The target was the KH-like domain of the GTPase Der from Psychrobacter sp.

Target sequence: FKVSTNRLTQILEDAVAANPPPMSGGRRIKLRYAHLGGHNPPIIVIHGNQTGSLPKSYQRYLENEFRKVFNLEGTPLKVEFKLNT

Starting minibinder sequence: SILAEYRRTQRQTLAAIRRLRRAVAREAGGSADGRRMIRLLRQLERAVANGSPRSVAIADKIHVAINGLPDAVDRNFITVMNHFHDLVAIAQQ

Structure prediction before any mutation:
């Protein structure tokens, strides 16, 4: 499984543009970029600025967006979120 | 070739780091947060130029430090991280 960070970040940006994340604590959750963080299975790591929990329903939305892009390649995926301040 | 791809991605990463450093200097150069980021970006630039694995730990610090900077630098930051993580992936081949 091989994919550029730019491709992953573009998929993230498109998914966010189509369905923006909710506000948390008076600030919009910012999802900045995505990269690969592992293999067997591939792990997509999403980085951003987040002052509250990203809702589980939104996490599933993003997971499904990446799975739609990569299901045509028959590759199982894991998606992880990094909380930064 | 893999070496040629590595060198091209390294050049792209270094150029993006320099652009981000200039943007931080413009947007936040008078603040402690901006000066700290400029120091971290110089460290990252050296580590990337030398092919040092220390670049990963430095990038982790930069990922935290970006939260203290104006949104105006975000696009440049994203470009650095895109090229940097591609460079790391090539180096693991």
């Amino acid at each position: 499984f091989k994919v550029s960070t730019n491709r992953l970040t573009q998929i993230l940006e498109d998914a966010v543009a189509a369905n923006p994340p909710p506000m948390s604590g008076g600030r919009r959750i910012k999802l900045r970029y995505a990269h690969l963080g592992g293999h067997n299975p591939p792990i997509i790591v999403i980085h951003g600025n987040q002052t509250g929990s990203l809702p589980k329903s939104y996490q599933r939305y993003l997971e499904n967006e990446f799975r739609k892009v990569f299901n045509l390649e028959g590759t199982p995926l894991k998606v992880e979120f990094k909380l930064n301040t | 070739s893999i070496l040629a791809e590595y060198r091209r991605t390294q050049r792209q990463t270094l150029a993006a780091i320099r652009r981000l450093r200039r943007a931080v200097a413009r947007e936040a150069g008078g603040s402690a947060d901006g000066r700290r980021m400029i120091r971290l970006l110089r460290q990252l630039e050296r580590a990337v130029a030398n092919g040092s694995p220390r670049s990963v730990a430095i990038a982790d610090k930069i990922h935290v430090a970006i939260n203290g900077l104006p949104d105006a630098v975000d696009r440049n930051f994203i470009t650095v991280m895109n090229h940097f993580h591609d460079l790391v992936a090539i180096a693991q081949q």

All structures and effects on binding here came from computational prediction, and none was measured.

The first trial compared M81I with the parent sequence, initially the starting design, and predicted binding favored the parent by a wide margin. Met81, on the binder's fourth helix, had rested against the target's Tyr33. With isoleucine, the binder could not be placed reliably on the target. A shorter, β-branched side chain may be unable to follow the aromatic ring as flexible methionine does.

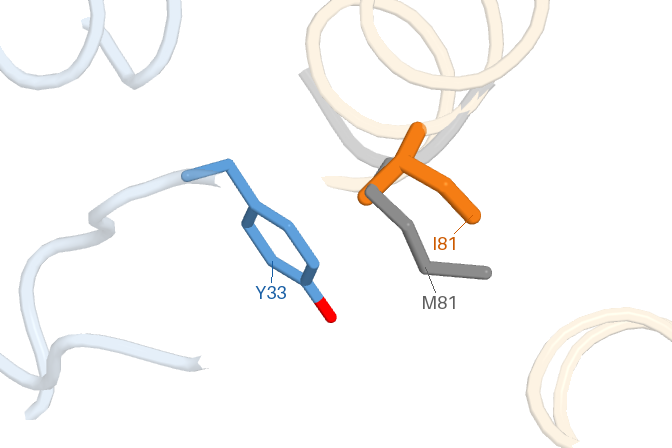
M81I beside the target's Tyr33, with the old side chain in gray, the new one in orange and target residues in blue. The close-ups each come from a single predicted structure, whose polar contacts are dashed; the text counts only contacts that most of the models share.

With D86M in place, the binder was predicted to bind far more loosely. Asp86, further along the same helix, had touched the target's Ser4 and Thr5 and hydrogen-bonded to the backbone and side chain of Thr5. The variant had no dependable binding mode. Thr5 lies at the start of a target helix, where a carboxylate can accept bonds from exposed backbone NH groups, a role methionine probably cannot fill.

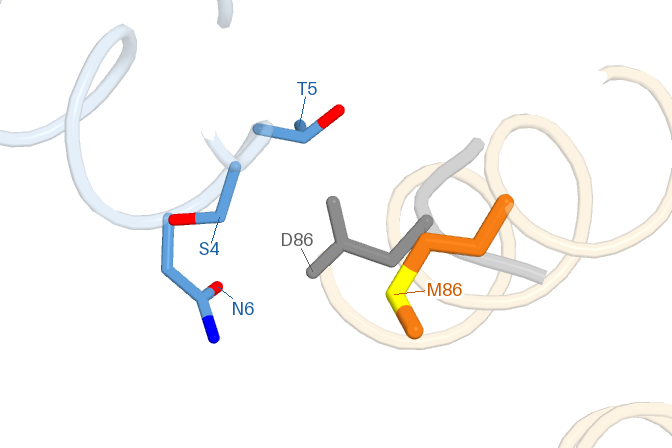
D86M with the target's Ser4, Thr5 and Asn6.

Following M81K, the binder was expected to bind much more weakly. Its position on the target again became uncertain. Lysine is long and flexible like methionine, so reach alone seemed insufficient: the contact with the target's Tyr33 apparently also needed an uncharged, nonpolar tip.

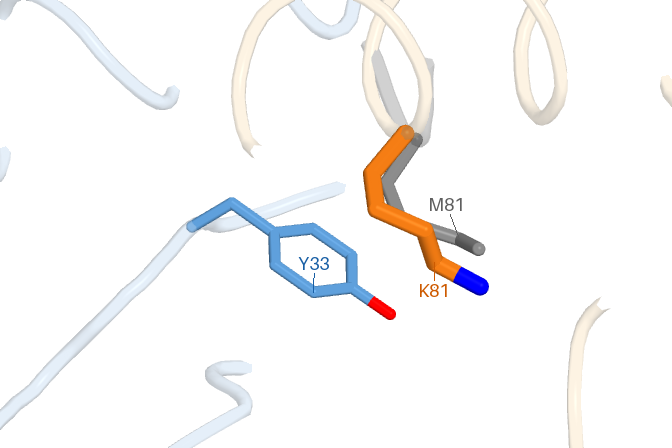
M81K next to the target's Tyr33.

R75Y and I78A together greatly destabilized the modelled complex. On the fourth helix, Arg75 had formed a salt bridge with the target's Glu13, and Ile78 had lain against the target's Arg32. No reliable arrangement emerged for the variant. Losing the positive charge or the nonpolar bulk could each have hurt, and this trial did not separate them.

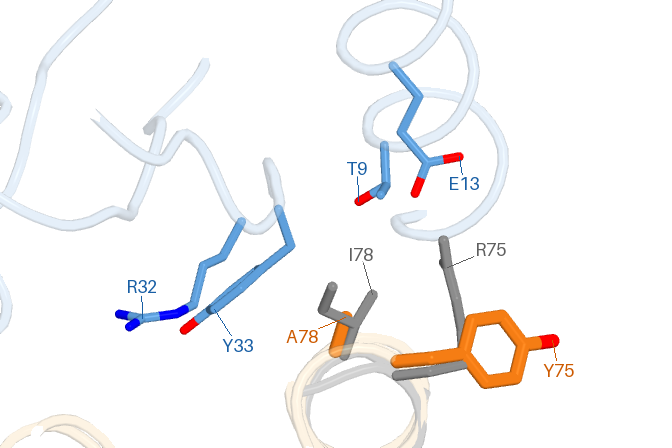
R75Y and I78A with the target's Thr9, Glu13, Arg32 and Tyr33.

When D71G and R75Q were applied, predicted binding went down sharply. Asp71, early in the fourth helix, had paired with the target's Lys30, and Arg75 with the target's Glu13. Neither replacement carries a charge, and glycine can also loosen a helix. The variant docked unreliably, and either mutation could have been responsible.

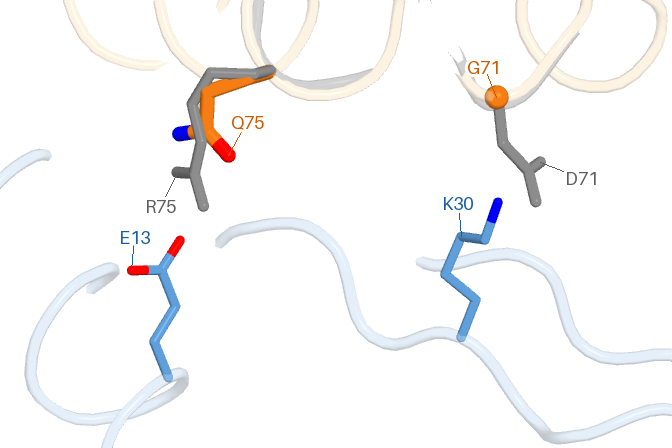
D71G and R75Q, with the variant laid onto the earlier design's pose, near the target's Glu13 and Lys30.

Between the I78E, M81I variant and the parent sequence, the parent had a large advantage in predicted binding. The original side chains had covered the target's Arg32 and Tyr33, while the variant found no clear placement. M81I had done similar damage alone, so little could be learned about glutamate at position 78.

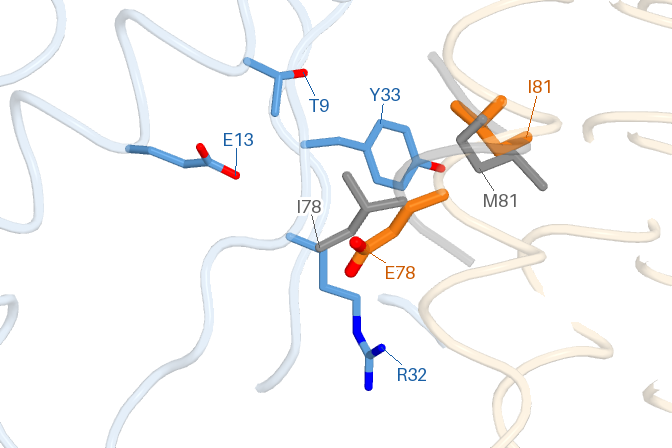
I78E and M81I with the target's Thr9, Glu13, Arg32 and Tyr33.

Carrying H63F and F77N, the binder was modelled as binding far more loosely. His63, on the third helix, had touched the target's Tyr33 and hydrogen-bonded to its His47 and Asn84. Phe77, on the fourth, had leaned on the target's Arg32 and Tyr33. The variant's orientation was unresolved, perhaps because position 63 lost its hydrogen-bonding groups, position 77 lost its nonpolar surface, or both.

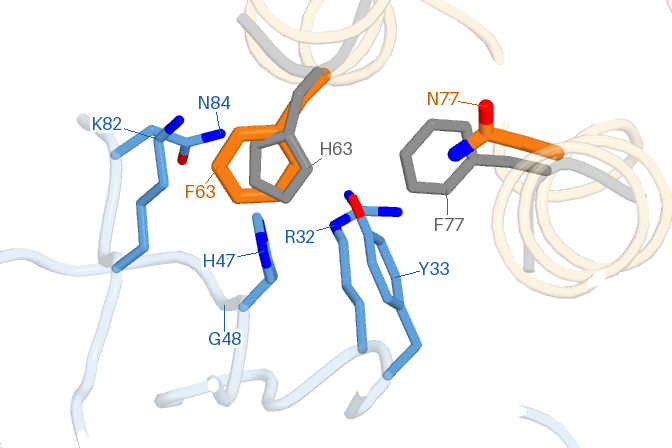
H63F and F77N among the target's Arg32, Tyr33, His47, Gly48, Lys82 and Asn84.

After D71Q, the binder was predicted to hold the target much more weakly. No trustworthy complex was obtained. Glutamine is polar but, like the glycine tried earlier, cannot replace the salt bridge from Asp71 to the target's Lys30, which suggested that the negative charge mattered.

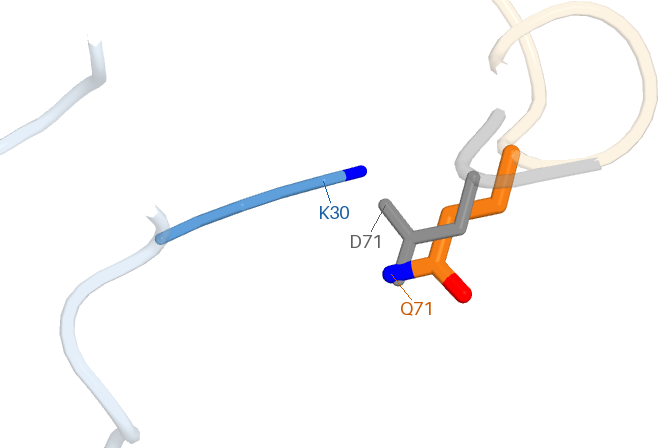
D71Q beside the target's Lys30.

The computed outcome of I78D was a severely destabilized complex. The binder lost its well-defined placement, even though an acid might seem a natural partner for the target's Arg32. Together with the alanine and glutamate variants, this suggested that Ile78 served as a sizeable nonpolar surface against the arginine.

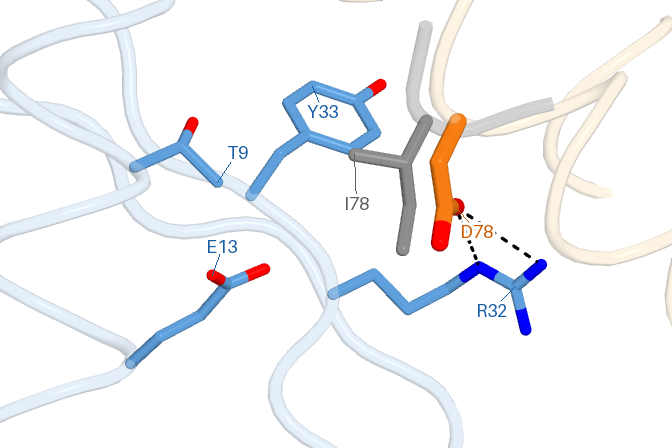
I78D with the target's Thr9, Glu13, Arg32 and Tyr33.

When F77L and H85W were applied, predicted binding went up sharply. Both lie on the fourth helix. Leu77 only grazed the target's Arg32, where phenylalanine had met Arg32 and Tyr33. Trp85 kept the histidine's contacts with the target's Thr5 and His35 but not with Tyr33. On the third helix, Asp60 gained a salt bridge to the target's Lys82, while His63 now touched that lysine and hydrogen-bonded to the backbone of the target's Leu83. The broad indole ring may have suited His35, or the binder may have settled into a better position, but neither mutation was tested alone. This variant became the parent sequence.

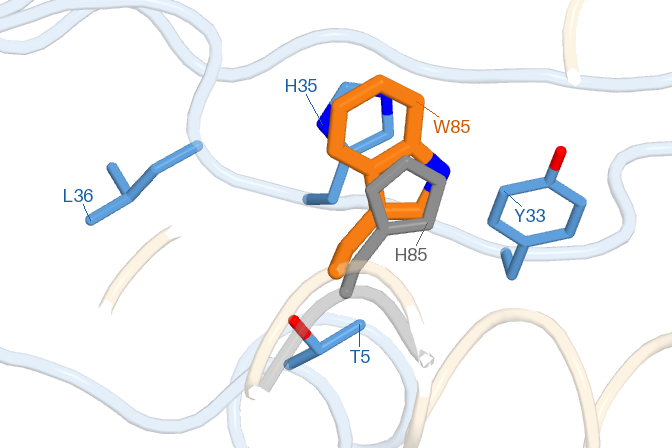
H85W with the target's Thr5, Tyr33, His35 and Leu36.

D86M was then compared with the new parent sequence, and the predicted advantage lay heavily with the parent. As before, the variant could not be docked with any certainty. The improved interface apparently still depended on the hydrogen bonds from Asp86 to the target's Thr5.

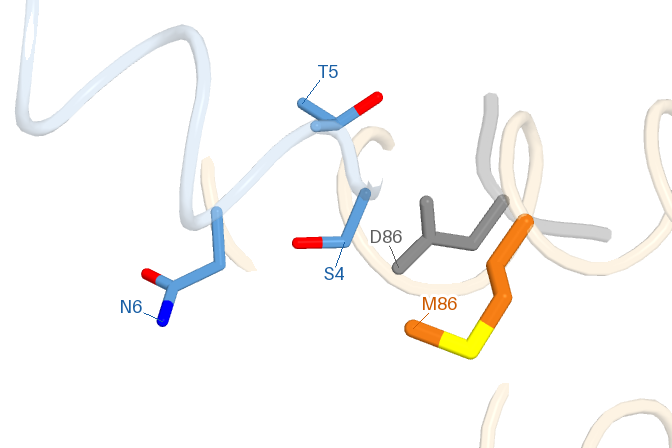
D86M in the new parent sequence, near the target's Ser4, Thr5 and Asn6.

With R75Y alone, the binder was expected to bind far more loosely. The salt bridge to the target's Glu13 disappeared, and the tyrosine made no lasting contact. The binder's His63 also shifted, trading its bond to the target's Leu83 backbone for one to the Lys82 backbone and moving against Gly48. Every variant lacking Arg75 fared badly, consistent with a need for positive charge opposite Glu13.

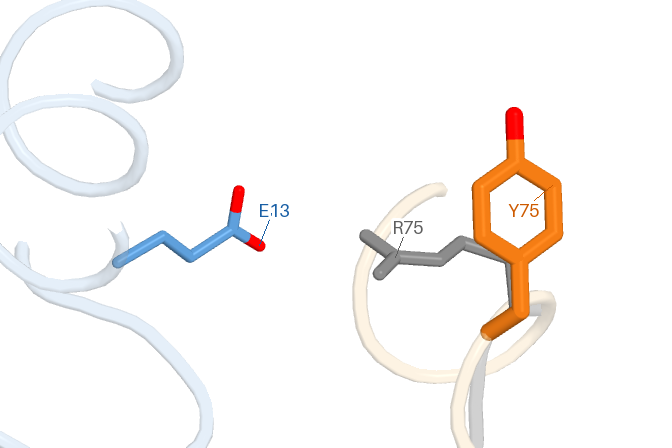
R75Y beside the target's Glu13.

Following D60A and D74E, the modelled binder bound much more weakly. Ala60 gave up the salt bridge to the target's Lys82, while Glu74, on the fourth helix, kept the aspartate's pairing with the target's Lys30 and Arg32. The binder's His63 gained contact with the target's Tyr33 but lost its links to Lys82 and Leu83 and its hydrogen bond to His47. The loosened third helix was a plausible cause, though the longer acid at position 74 could also have nudged the binder out of place.

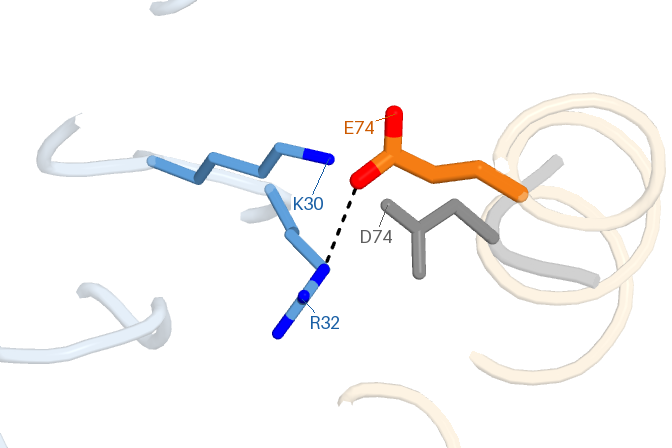
D74E with the target's Lys30 and Arg32.

H63D stabilized the predicted complex. Histidine had hydrogen-bonded to the target's His47, Asn84 and Leu83 backbone and touched Lys82. Aspartate instead sat against the target's Tyr33 and His47 and hydrogen-bonded to them. A short, charged acceptor may fit these neighboring strand residues well enough to outweigh the lost contacts. H63D was carried forward into the parent sequence.

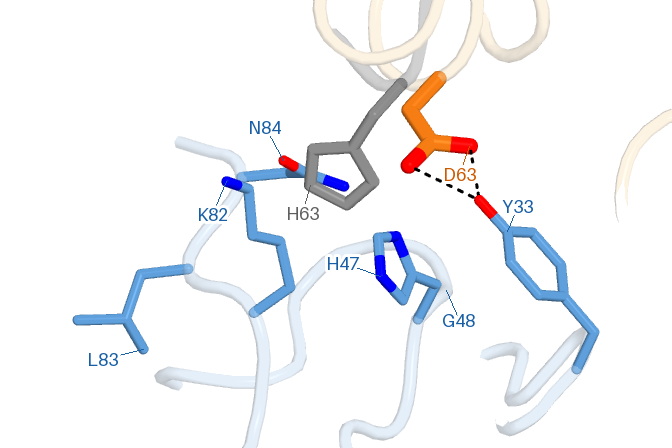
H63D among the target's Tyr33, His47, Gly48, Lys82, Leu83 and Asn84.

When D86I was applied, computed binding fell steeply. Isoleucine still touched the target's Thr5, and the binder's Asn82 gained contact with the target's Asn6, but the hydrogen bonds to Thr5 were gone. As with methionine, nonpolar contact seemed a poor substitute for them.

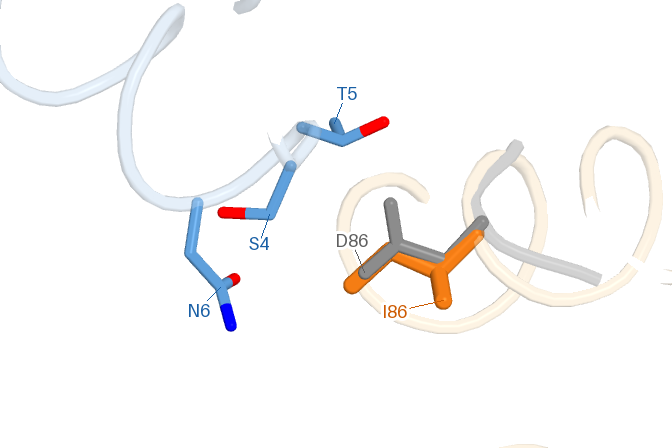
D86I with the target's Ser4, Thr5 and Asn6.

Set against N82K and W85M, the parent sequence was far ahead in predicted binding. The binder's Asn82, on the fourth helix, had touched the target's Thr5 and hydrogen-bonded to Thr9. Lysine spread across these residues and the target's Asn6, bonding to Asn6 instead. Met85 touched the target's Tyr33 as well as the His35 that tryptophan had met. Elsewhere, the binder's Asp63 and Asp86 fitted less closely against the target's Tyr33 and Thr5, respectively. The contacts did not clearly explain so large a loss, or show which mutation caused it.

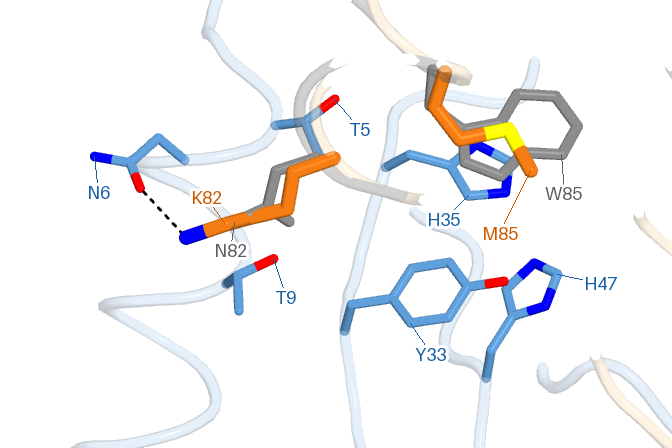
N82K and W85M with the target's Thr5, Asn6, Thr9, Tyr33, His35 and His47.

With I66E and D86V in place, the binder was predicted to bind far more loosely. Ile66, on the third helix, had rested on the target's Arg32, and Asp86 had bonded to the target's Thr5. The variant lacked a convincing binding mode. Valine fitted the pattern of harmful nonpolar replacements at position 86, so the effect of I66E remained unknown.

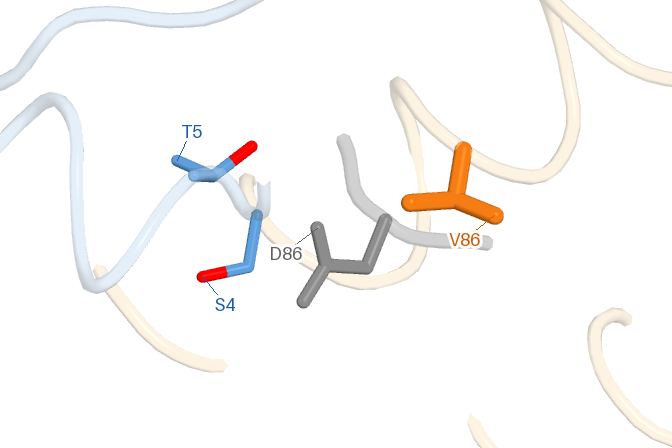
D86V near the target's Ser4 and Thr5.

Following D63Q, the binder was expected to bind more weakly. Glutamine only brushed the target's Tyr33 and His47, without the hydrogen bonds that aspartate had made. Its extra length and lack of charge probably suited this spot less well, and Asp63 was kept.

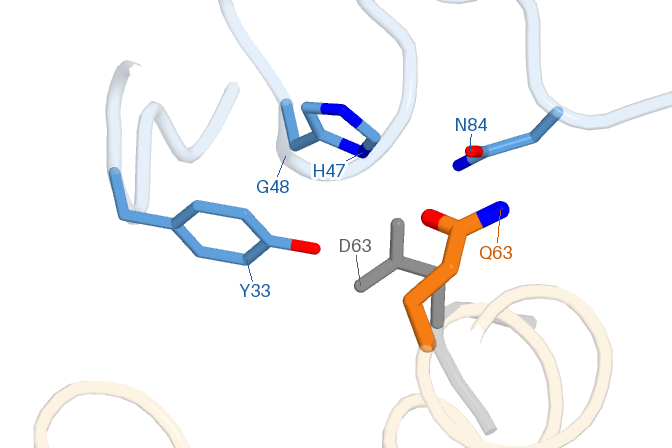
D63Q with the target's Tyr33, His47, Gly48 and Asn84.

The best design overall combined H63D, F77L and H85W. Its complex was modelled with confidence, and its predicted binding was far better than that of the starting design.

Final sequence: SILAEYRRTQRQTLAAIRRLRRAVAREAGGSADGRRMIRLLRQLERAVANGSPRSVAIADKIDVAINGLPDAVDRNLITVMNHFWDLVAIAQQ

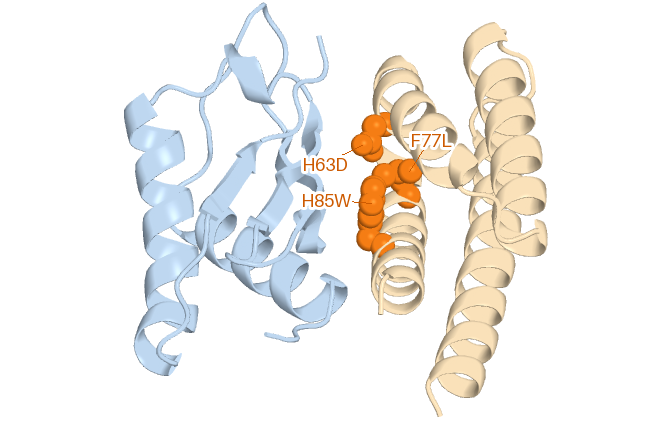
The whole final complex, with the target in pale blue, the binder in pale orange and side chains that differ from the start as orange spheres.

For this target, the predictions favored a binder with a nonpolar center and well-matched polar groups around it. At the center, they favored Ile78 against the target's Arg32 and the long, uncharged Met81 against its Tyr33. Trp85 against the target's His35 was favored together with Leu77, although their separate contributions were unknown.

Around that center, the predictions favored aspartate at position 63 for the target's Tyr33 and His47, aspartate at 86 for its Thr5, a negative charge at 71 for its Lys30 and a positive charge at 75 for its Glu13. The final design also used Asp60 for the target's Lys82, Asp74 for its Lys30 and Arg32, Ile66 and Asn67 for its Arg32, and Asn82 for its Thr9, but none of these was changed alone. The predictions argued against nonpolar side chains at 86, removing the charge at 71 or 75, an acid at 78, isoleucine or lysine at 81, and replacing Asp63 with glutamine.